# Substitutions in an antibody Fv designed against a DUF1905 protein

The target was a DUF1905 domain-containing protein from Bacteroidota: MYEFSAKVWQHTTPGGWYFVTLPQDMSKEIKLYFGKQEEGWGRMKVTALIDNYKWSSAIWFDSKSETYVLPVKAEVRKKFNIDANSEINIKLWV

The starting Fv, with heavy (HC) and light (LC) chains each numbered sequentially: VH: EVQLVESGGGLVQPGGSLRLSCAASEFDFLFSYYSWVRQAPGKGLEWVSVIGYNGTIGYADSVKGRFTISRDNSKNTLYLQMNSLRAEDTGVYYCARNDAIENSYWGQGTLVTVSS VL: DIQMTQSPSSLSASVGDRVTITCQASQDISDNLNWYQQKPGKAPKLLIFDATSLATGVPSRFSASGSGTDFTFTISSLQPEDIATYYCHQFYKPPETFGQGTRLEIK

Predicted complex (target, then binder):
């Protein structure tokens, strides 16, 4: 189980996805221990939790920053009134 | 909104070559992957090739060694180089882009006819 | 290669009917399955991703279930605009494969 706080960011294109970035040291550990679980095009399935709300999701590795990123889907954003620049605390299971 | 436009289709003889292009209206973001999918007249969809954000490249066995997928990020364009074409390669070729699985964008297709 | 077997190959139903299409994978693909709708002369359109999740802008009459090898796609109340061919698609591993398609017609 991993826990971190992160600021939500949105891809710059209109209608772009919302994400959080995992800390780099956590990302490197996840890559080291769980990297073989990445599916055919690099998706690693996870369970995410904010407060008391769990959902199934995935993380993707950005090789430029050497961090994993987690999308924050519209359902979750609506439930917690999350928008760009919101700070959220996330628990994550690989 | 992402728009994809394929081009480069046409009539070619067996053994010939064509290069398909797919121009995207916006550069992809972190988790986009691009696919070529073809459809022979009156038949179902057949996956041809994929190129992913992480450098992953895949090909259907029927085209491996003959087709090469590539992209030019400076031109926001995906390519499919098709060599040693065969009659069974005839069909409409679609370019598709998936953003983190949830969003899927498809072009209108370009017709490739391989016939003597 | 992972084989995707789709049933039925064609289906005729009345407006308002519940329609069910199934797809069986030759091996466990977890939830790495999409459902596409293709109308004549048009590109495919994503309806369902990850076996069960409704794509953005897709009407709620569309739904799907399943995991592993057995997958089901449902239209709860058929509408005239739902005339199309429907495909399942596995993206678990290359080569990616589609089911053979289900052609849906209005009676």
């Amino acid at each position: 189980m991993y826990e971190f706080s992160a600021k939500v960011w949105q891809h710059t294109t209109p209608g772009g996805w919302y994400f959080v970035t995992l800390p780099q040291d956590m990302s490197k550990e996840i890559k080291l221990y769980f990297g073989k679980q990445e599916e055919g095009w690099g998706r690693m399935k996870v369970t995410a939790l904010i407060d008391n709300y769990k959902w199934s999701s995935a993380i993707w590795f950005d090789s430029k920053s050497e961090t994993y990123v987690l999308p924050v889907k519209a359902e979750v954003r609506k439930k917690f009134n999350i928008d760009a620049n919101s700070e959220i605390n996330i628990k994550l299971w690989v | 909104e992402v728009q994809l436009v394929e081009s480069g289709g046409g009539l070619v003889q067996p053994g010939g070559s064509l290069r398909l292009s797919c121009a995207a209206s916006e550069f992809d973001f972190l988790f986009s992957y691009y696919s070529w999918v073809r459809q022979a007249p009156g038949k179902g969809l057949e996956w041809v090739s994929v190129i992913g954000y992480n450098g992953t490249i895949g090909y259907a066995d029927s085209v491996k060694g003959r087709f090469t997928i590539s992209r030019d990020n400076s031109k926001n364009t995906l390519y499919l180089q098709m060599n040693s074409l065969r009659a069974e390669d005839t069909g409409v070729y679609y370019c598709a882009r998936n953003d983190a699985i949830e969003n899927s964008y498809w072009g209108q297709g370009t017709l490739v006819t391989v016939s003597s | 290669d992972i084989q995707m077997t789709q049933s039925p190959s064609s289906l005729s139903a009345s407006v308002g009917d519940r329609v069910t299409i199934t797809c069986q994978a030759s091996q466990d693909i977890s939830d790495n399955l999409n459902w596409y709708q293709q109308k004549p002369g048009k590109a495919p359109k994503l309806l369902i991703f990850d076996a069960t999740s409704l794509a953005t802008g897709v009407p709620s009459r569309f739904s799907a279930s399943g995991s592993g090898t057995d997958f089901t796609f449902t239209i709860s109340s058929l509408q005239p605009e739902d005339i199309a061919t429907y495909y399942c698609h596995q993206f678990y591993k290359p080569p990616e494969t589609f089911g053979q398609g289900t052609r849906l017609e209005i009676k």

Every structure and binding outcome here was computed, not measured.

## Heavy-chain loops and the target's aromatic face

The first variant combined HC F31R+Y53M+A100F. All three original residues lay against target W60, with HC F31 also reaching target F19 and V69, and HC A100 reaching target W17. The result was a predicted loss, and no reliable pose emerged. A charged arginine probably suited this hydrophobic surface poorly, though any of the three substitutions could have contributed.

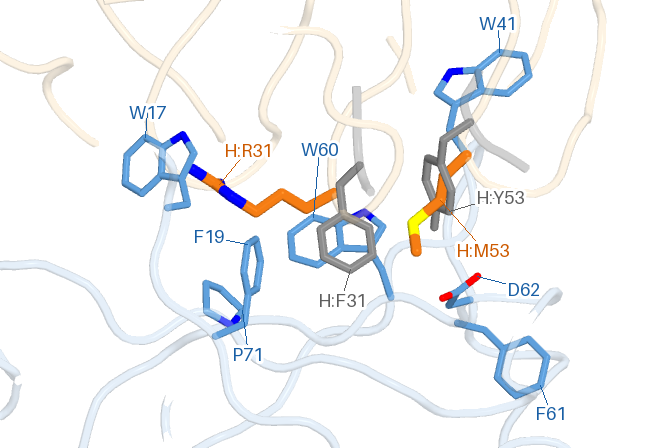
HC F31R and Y53M near target F19, W60 and D62, with old side chains gray, new ones orange and target residues blue. Dashes in these pictures mark polar contacts in a single prediction; the text follows the consensus of the predictions, so the two can differ.

HC L30K replaced a leucine that rested on target W9. By the model, this variant was less likely to bind than the starting design. Its placement was uncertain, but trading a nonpolar contact for a charge that prefers water was a plausible cause.

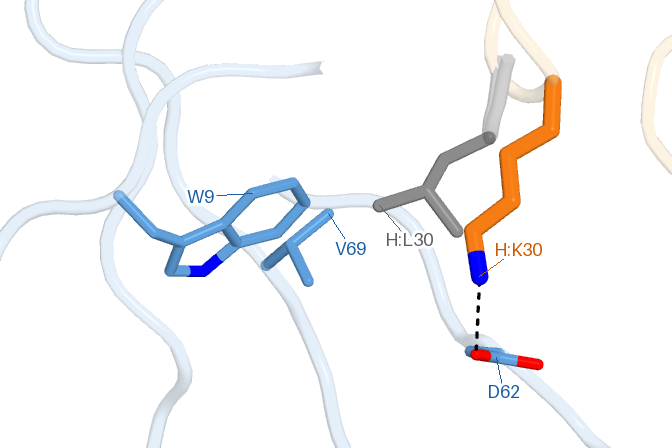
HC L30K with target W9, D62 and V69.

In CDR-H3, HC N103H changed an asparagine that only grazed target W17. It gave a predicted gain and became the running best. The histidine made no lasting target contact, but three contacts appeared elsewhere: LC H89 with target W41, LC F91 with target G40, and LC Y92 with target E39. The benefit may have been indirect, through the way the Fv sat on the target.

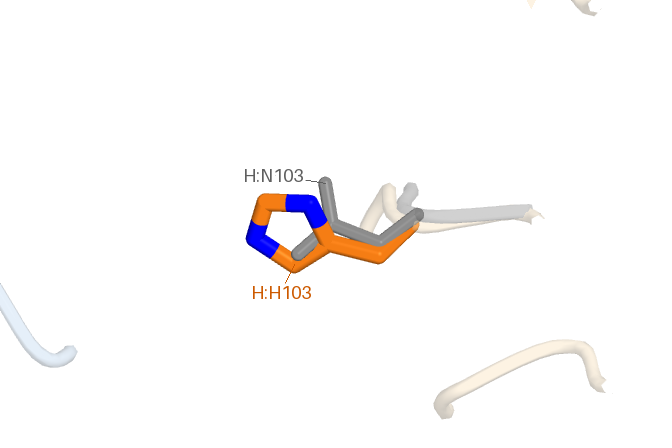
HC N103H, with the old binder laid onto the new pose and no target residue close enough to draw.

Next came HC D28S+I101N. The aspartate had no persistent target contact, whereas the isoleucine lay against target W17 and F19 in the running best. The predicted loss was large, and the model could not place the variant reliably. Removing a hydrophobic group from those two rings, with nothing to replace it, was the likelier explanation.

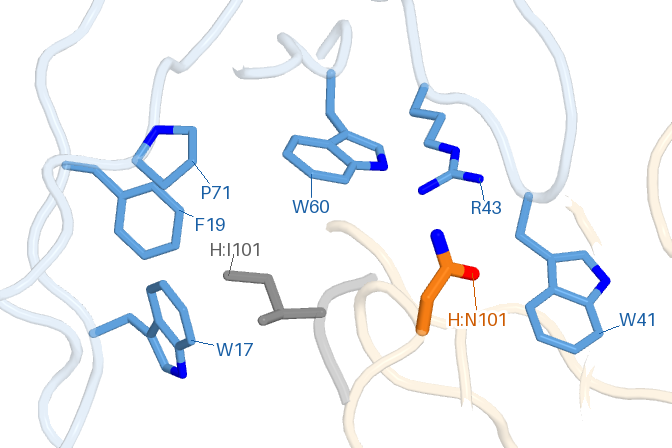
HC I101N, laid onto the earlier pose, with target W17, F19 and W60.

## CDR-H3 and its neighbors around target W41 and W60

HC N98H+A100L altered an asparagine touching target W41 and an alanine touching target W60. The model judged this pair less likely to bind. The leucine kept the W60 contact, but the histidine did not hold W41. Although HC V50 gained a contact with W41, LC H89 lost its own, and LC F91 left target G40. The larger side chains may have disturbed the fit around this target loop.

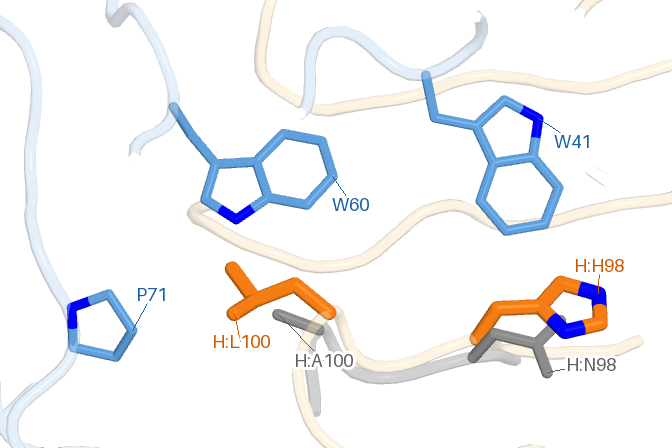
HC N98H+A100L with target W41, W60 and P71, the old binder laid onto the new pose.

HC A100L was then tested alone, again enlarging the alanine beside target W60. It too brought a predicted loss. The leucine touched target W41 and W60, and its backbone hydrogen-bonded to target R43. Other contacts formed as well, but HC N98 and LC H89 both left W41, and HC F29 left target H11. A leucine next to HC I101 may have been too bulky to fit without rearranging the interface.

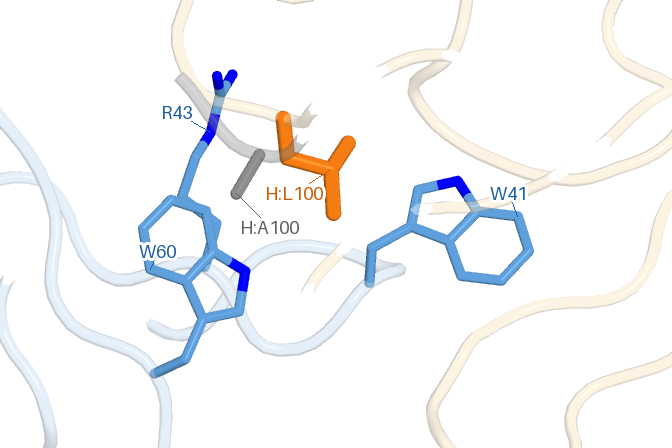
HC A100L with target W41, R43 and W60, the old binder laid onto the new pose.

The following variant was HC N54D+A100L+I101N. HC N54 only brushed target G42 and S63, while HC A100 touched target W60 and HC I101 touched target W17 and F19. This combination was more likely to bind, by the model, and all three substitutions entered the running best.

HC L100 now spanned target W17, F19 and W60, taking over the isoleucine's partners. HC N101 barely reached target W41, R43 and W60, and HC D54 still only brushed G42. A100L and I101N had each appeared in losing variants, so their joint success suggested room for one large hydrophobic side chain between the two positions. A contribution from N54D could not be excluded.

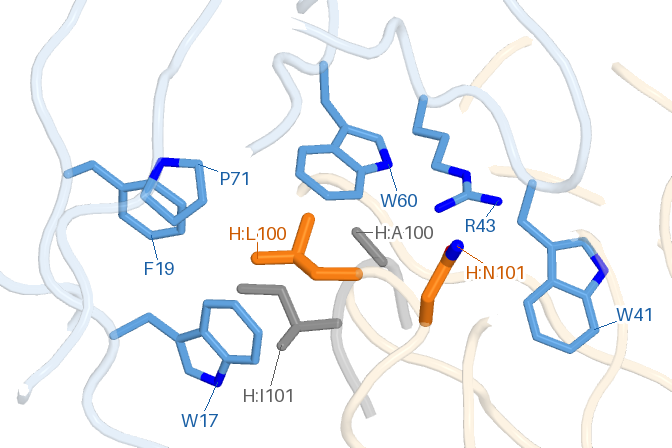
HC A100L and I101N with target W17, F19, R43 and W60.

HC F29S+N101I removed a ring that lay against target H11 and restored isoleucine where asparagine made only glancing contacts. A large predicted loss followed. The serine had no stable partner, the isoleucine met target W17, W60 and P71, and the pose shifted. Despite some new contacts, HC F31 lost target D62, HC Y53 lost W60, and HC N98 lost W41. Both the missing ring and renewed crowding beside HC L100 could have been responsible.

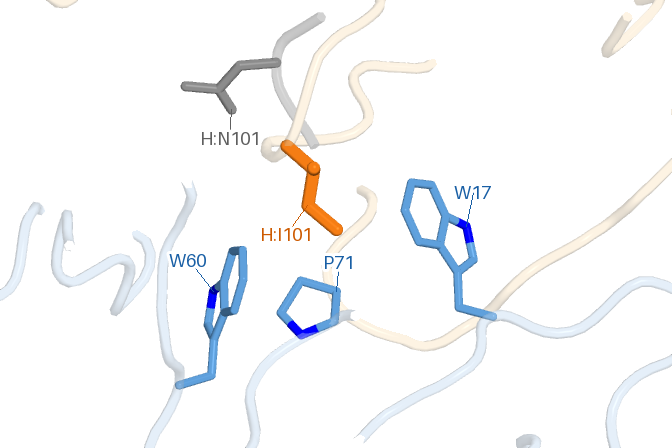
HC N101I with target W17, W60 and P71, the old binder laid onto the new pose.

## CDR-H1 and CDR-L3

HC F31Y+Y105V was combined with LC Y92L. HC F31 sat against target W60, F61, D62 and V69, while HC Y105 had no regular contact. LC Y92 lay against target E39 and shared a backbone hydrogen bond with target G40. The model rated this variant far less likely to bind and found no dependable pose. An added hydroxyl may have fitted badly in the site around HC F31, but the three effects could not be separated.

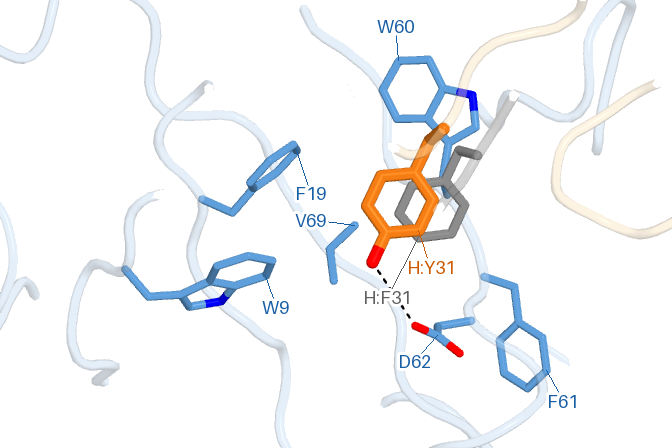
HC F31Y with target W60, F61, D62 and V69.

In HC D28S+Y33H, the aspartate lacked a steady partner and the tyrosine rested on target W41. A predicted gain made this the running best. The histidine kept the W41 contact with a smaller ring, and the serine grazed target H11. LC S30 gained a hydrogen bond to target E39, while LC Y92 lost its contact there. The smaller ring may have let this target loop settle differently, although neither substitution was tested alone.

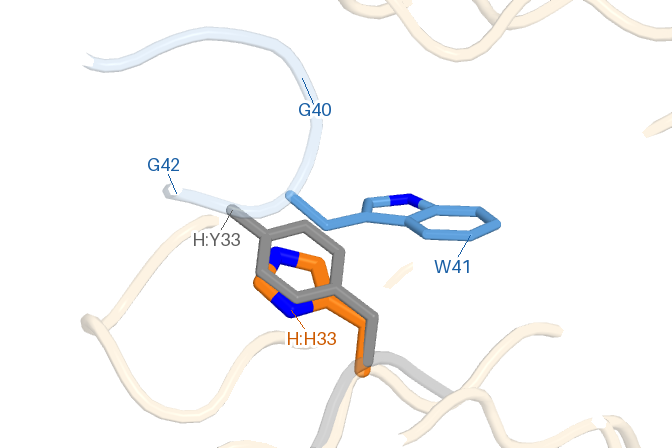
HC Y33H with target G40, W41 and G42.

## The light chain and target loop E39–R43

LC S30N+Y92S changed a serine hydrogen-bonded to target E39 and K45, and a tyrosine that now barely met target G40. The outcome was a large predicted loss. The asparagine made neither hydrogen bond and only skimmed E39, while the new serine remained marginal at G40. HC F29 also lost target F19, and LC H89 lost target W41. The broken hydrogen bonds probably explained part of the decline.

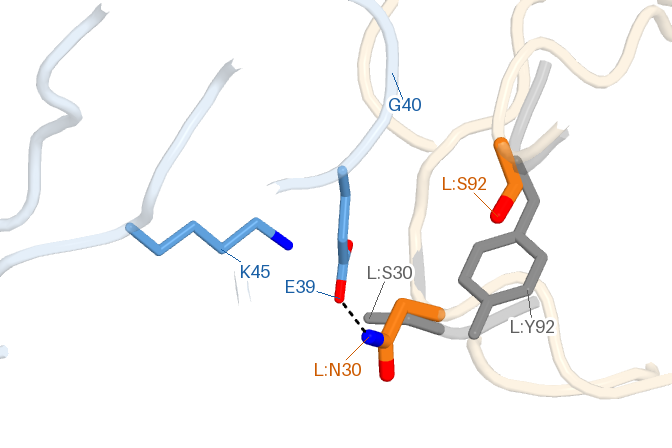
LC S30N+Y92S with target E39, G40 and K45.

HC N101I was next joined to LC F91Y+Y92S. LC F91 pressed against target G40 and W41, LC Y92 grazed G40, and HC N101 lightly touched target W41, R43 and W60. This variant was much less likely to bind, by the model. With no trustworthy pose, the cause remained open, though it again placed isoleucine beside HC L100.

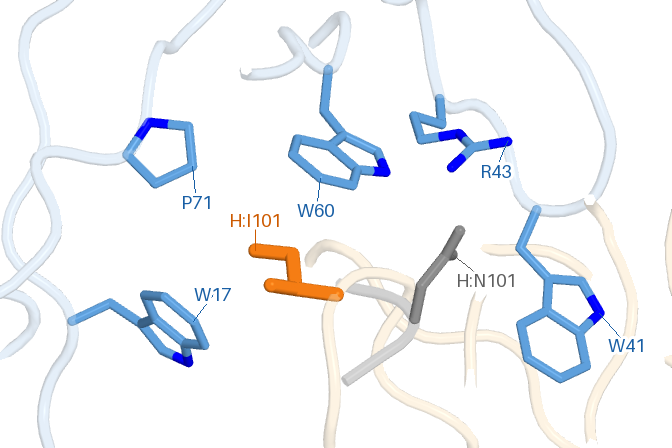
HC N101I, laid onto the earlier pose, with target W17, W41, R43 and W60.

LC S30K changed only the serine linking target E39 and K45. The model returned a predicted loss. The lysine formed a salt bridge with E39, and HC E102 gained another with target K73, but the bond to K45 disappeared. A serine hydroxyl can both donate and accept hydrogen bonds, so it could serve the acid and the base together. Lysine can only donate, and its charge may have repelled K45.

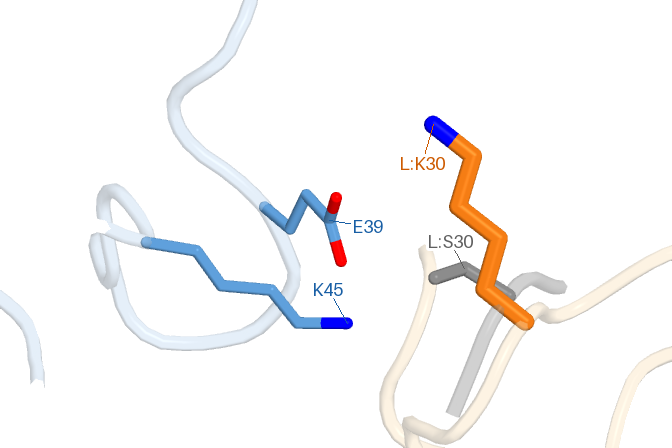
LC S30K with target E39 and K45.

LC S30Q+Y92T replaced the same bridging serine along with the tyrosine at the edge of target G40. Binding was less likely, by the model. The glutamine hydrogen-bonded to target E39 but not K45, and the threonine barely reached G40. New hydrogen bonds from HC Y53 and HC N101 to the backbone of target G42 and G40, respectively, did not compensate. The longer side chain apparently could not reproduce the serine's bridge.

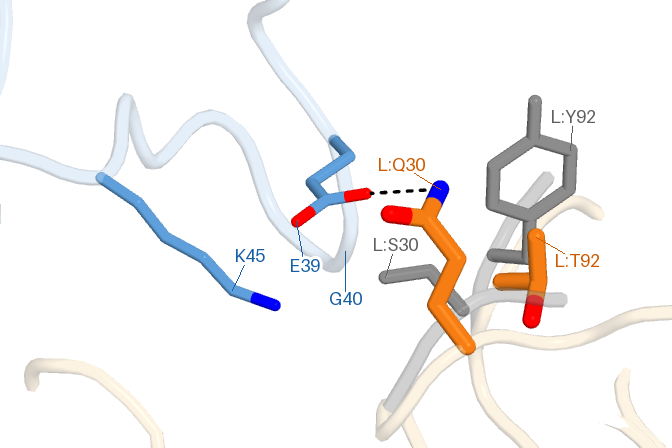
LC S30Q+Y92T with target E39, G40 and K45.

## Heavy-chain contacts with target W41

HC H33Y+N98Y put tyrosines at two positions that both touched target W41. The predicted loss was large. Both tyrosines contacted W41, and HC Y33 also reached target G42. Elsewhere, HC F29 lost target H11 and F19, HC H103 lost target W17, and HC L30 picked up H11. Extra bulk around W41 may have levered the heavy chain away from its other contacts.

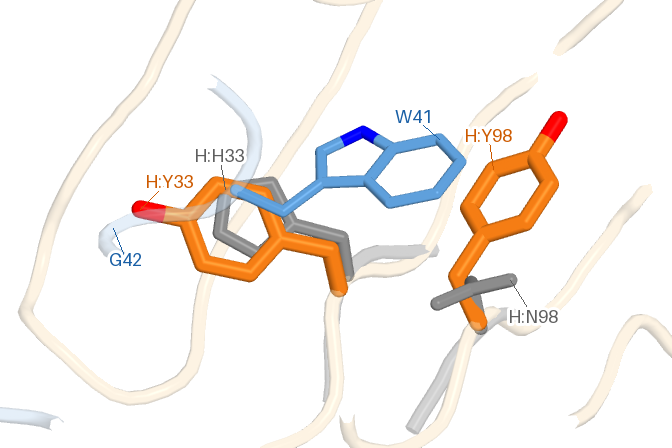
HC H33Y+N98Y with target W41 and G42.

## What the predictions favored

The best design carried HC D28S+Y33H+N54D+A100L+I101N+N103H and an unchanged light chain. By the model, it was far more likely to bind than the starting Fv, and its interface was predicted with confidence.

Its sequence was: VH: EVQLVESGGGLVQPGGSLRLSCAASEFSFLFSHYSWVRQAPGKGLEWVSVIGYDGTIGYADSVKGRFTISRDNSKNTLYLQMNSLRAEDTGVYYCARNDLNEHSYWGQGTLVTVSS VL: DIQMTQSPSSLSASVGDRVTITCQASQDISDNLNWYQQKPGKAPKLLIFDATSLATGVPSRFSASGSGTDFTFTISSLQPEDIATYYCHQFYKPPETFGQGTRLEIK

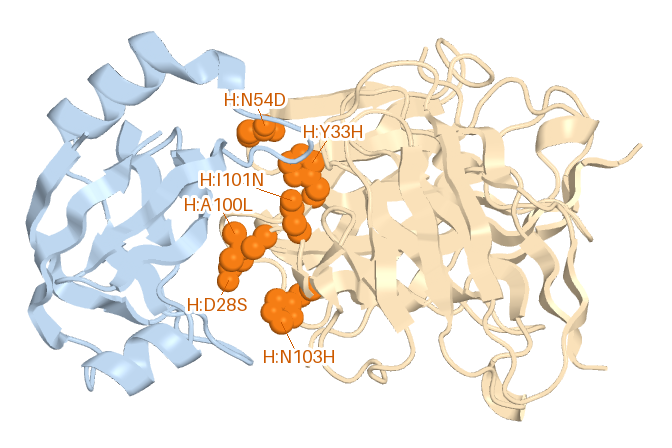
The final complex, with the target pale blue, the binder pale orange and side chains that differ from the start as orange spheres.

On the target's aromatic face, the predictions favored hydrophobic side chains. HC F29 covered target H11, W17 and F19, HC F31 met target W60, D62 and V69, and HC Y53 also lay against W60. HC L100 spanned W17, F19 and W60, and was favored only with the smaller, polar HC N101 beside it. HC E102 and H103 added contacts with W17.

Around target W41, the model preferred modest bulk at HC H33 and N98, supported by the rings of LC H89 and F91 and a hydrogen bond from LC E96. The neighboring charges called for polar partners. LC D31 formed salt bridges with target R43 and K45 despite lying near the like-charged E39, and LC D50 paired with R43. LC N32 hydrogen-bonded to E39 and R43, while the short LC S30 linked E39 and K45.

The predictions argued against lysine at HC 30, longer side chains at LC 30, large hydrophobic residues at both HC 100 and 101 or at neither, and paired tyrosines at HC 33 and 98. Variants replacing HC F29, HC F31 or LC Y92 also fared worse, though always with other substitutions present. A new contact was not enough for a predicted gain, and several variants that made one gave up established contacts elsewhere.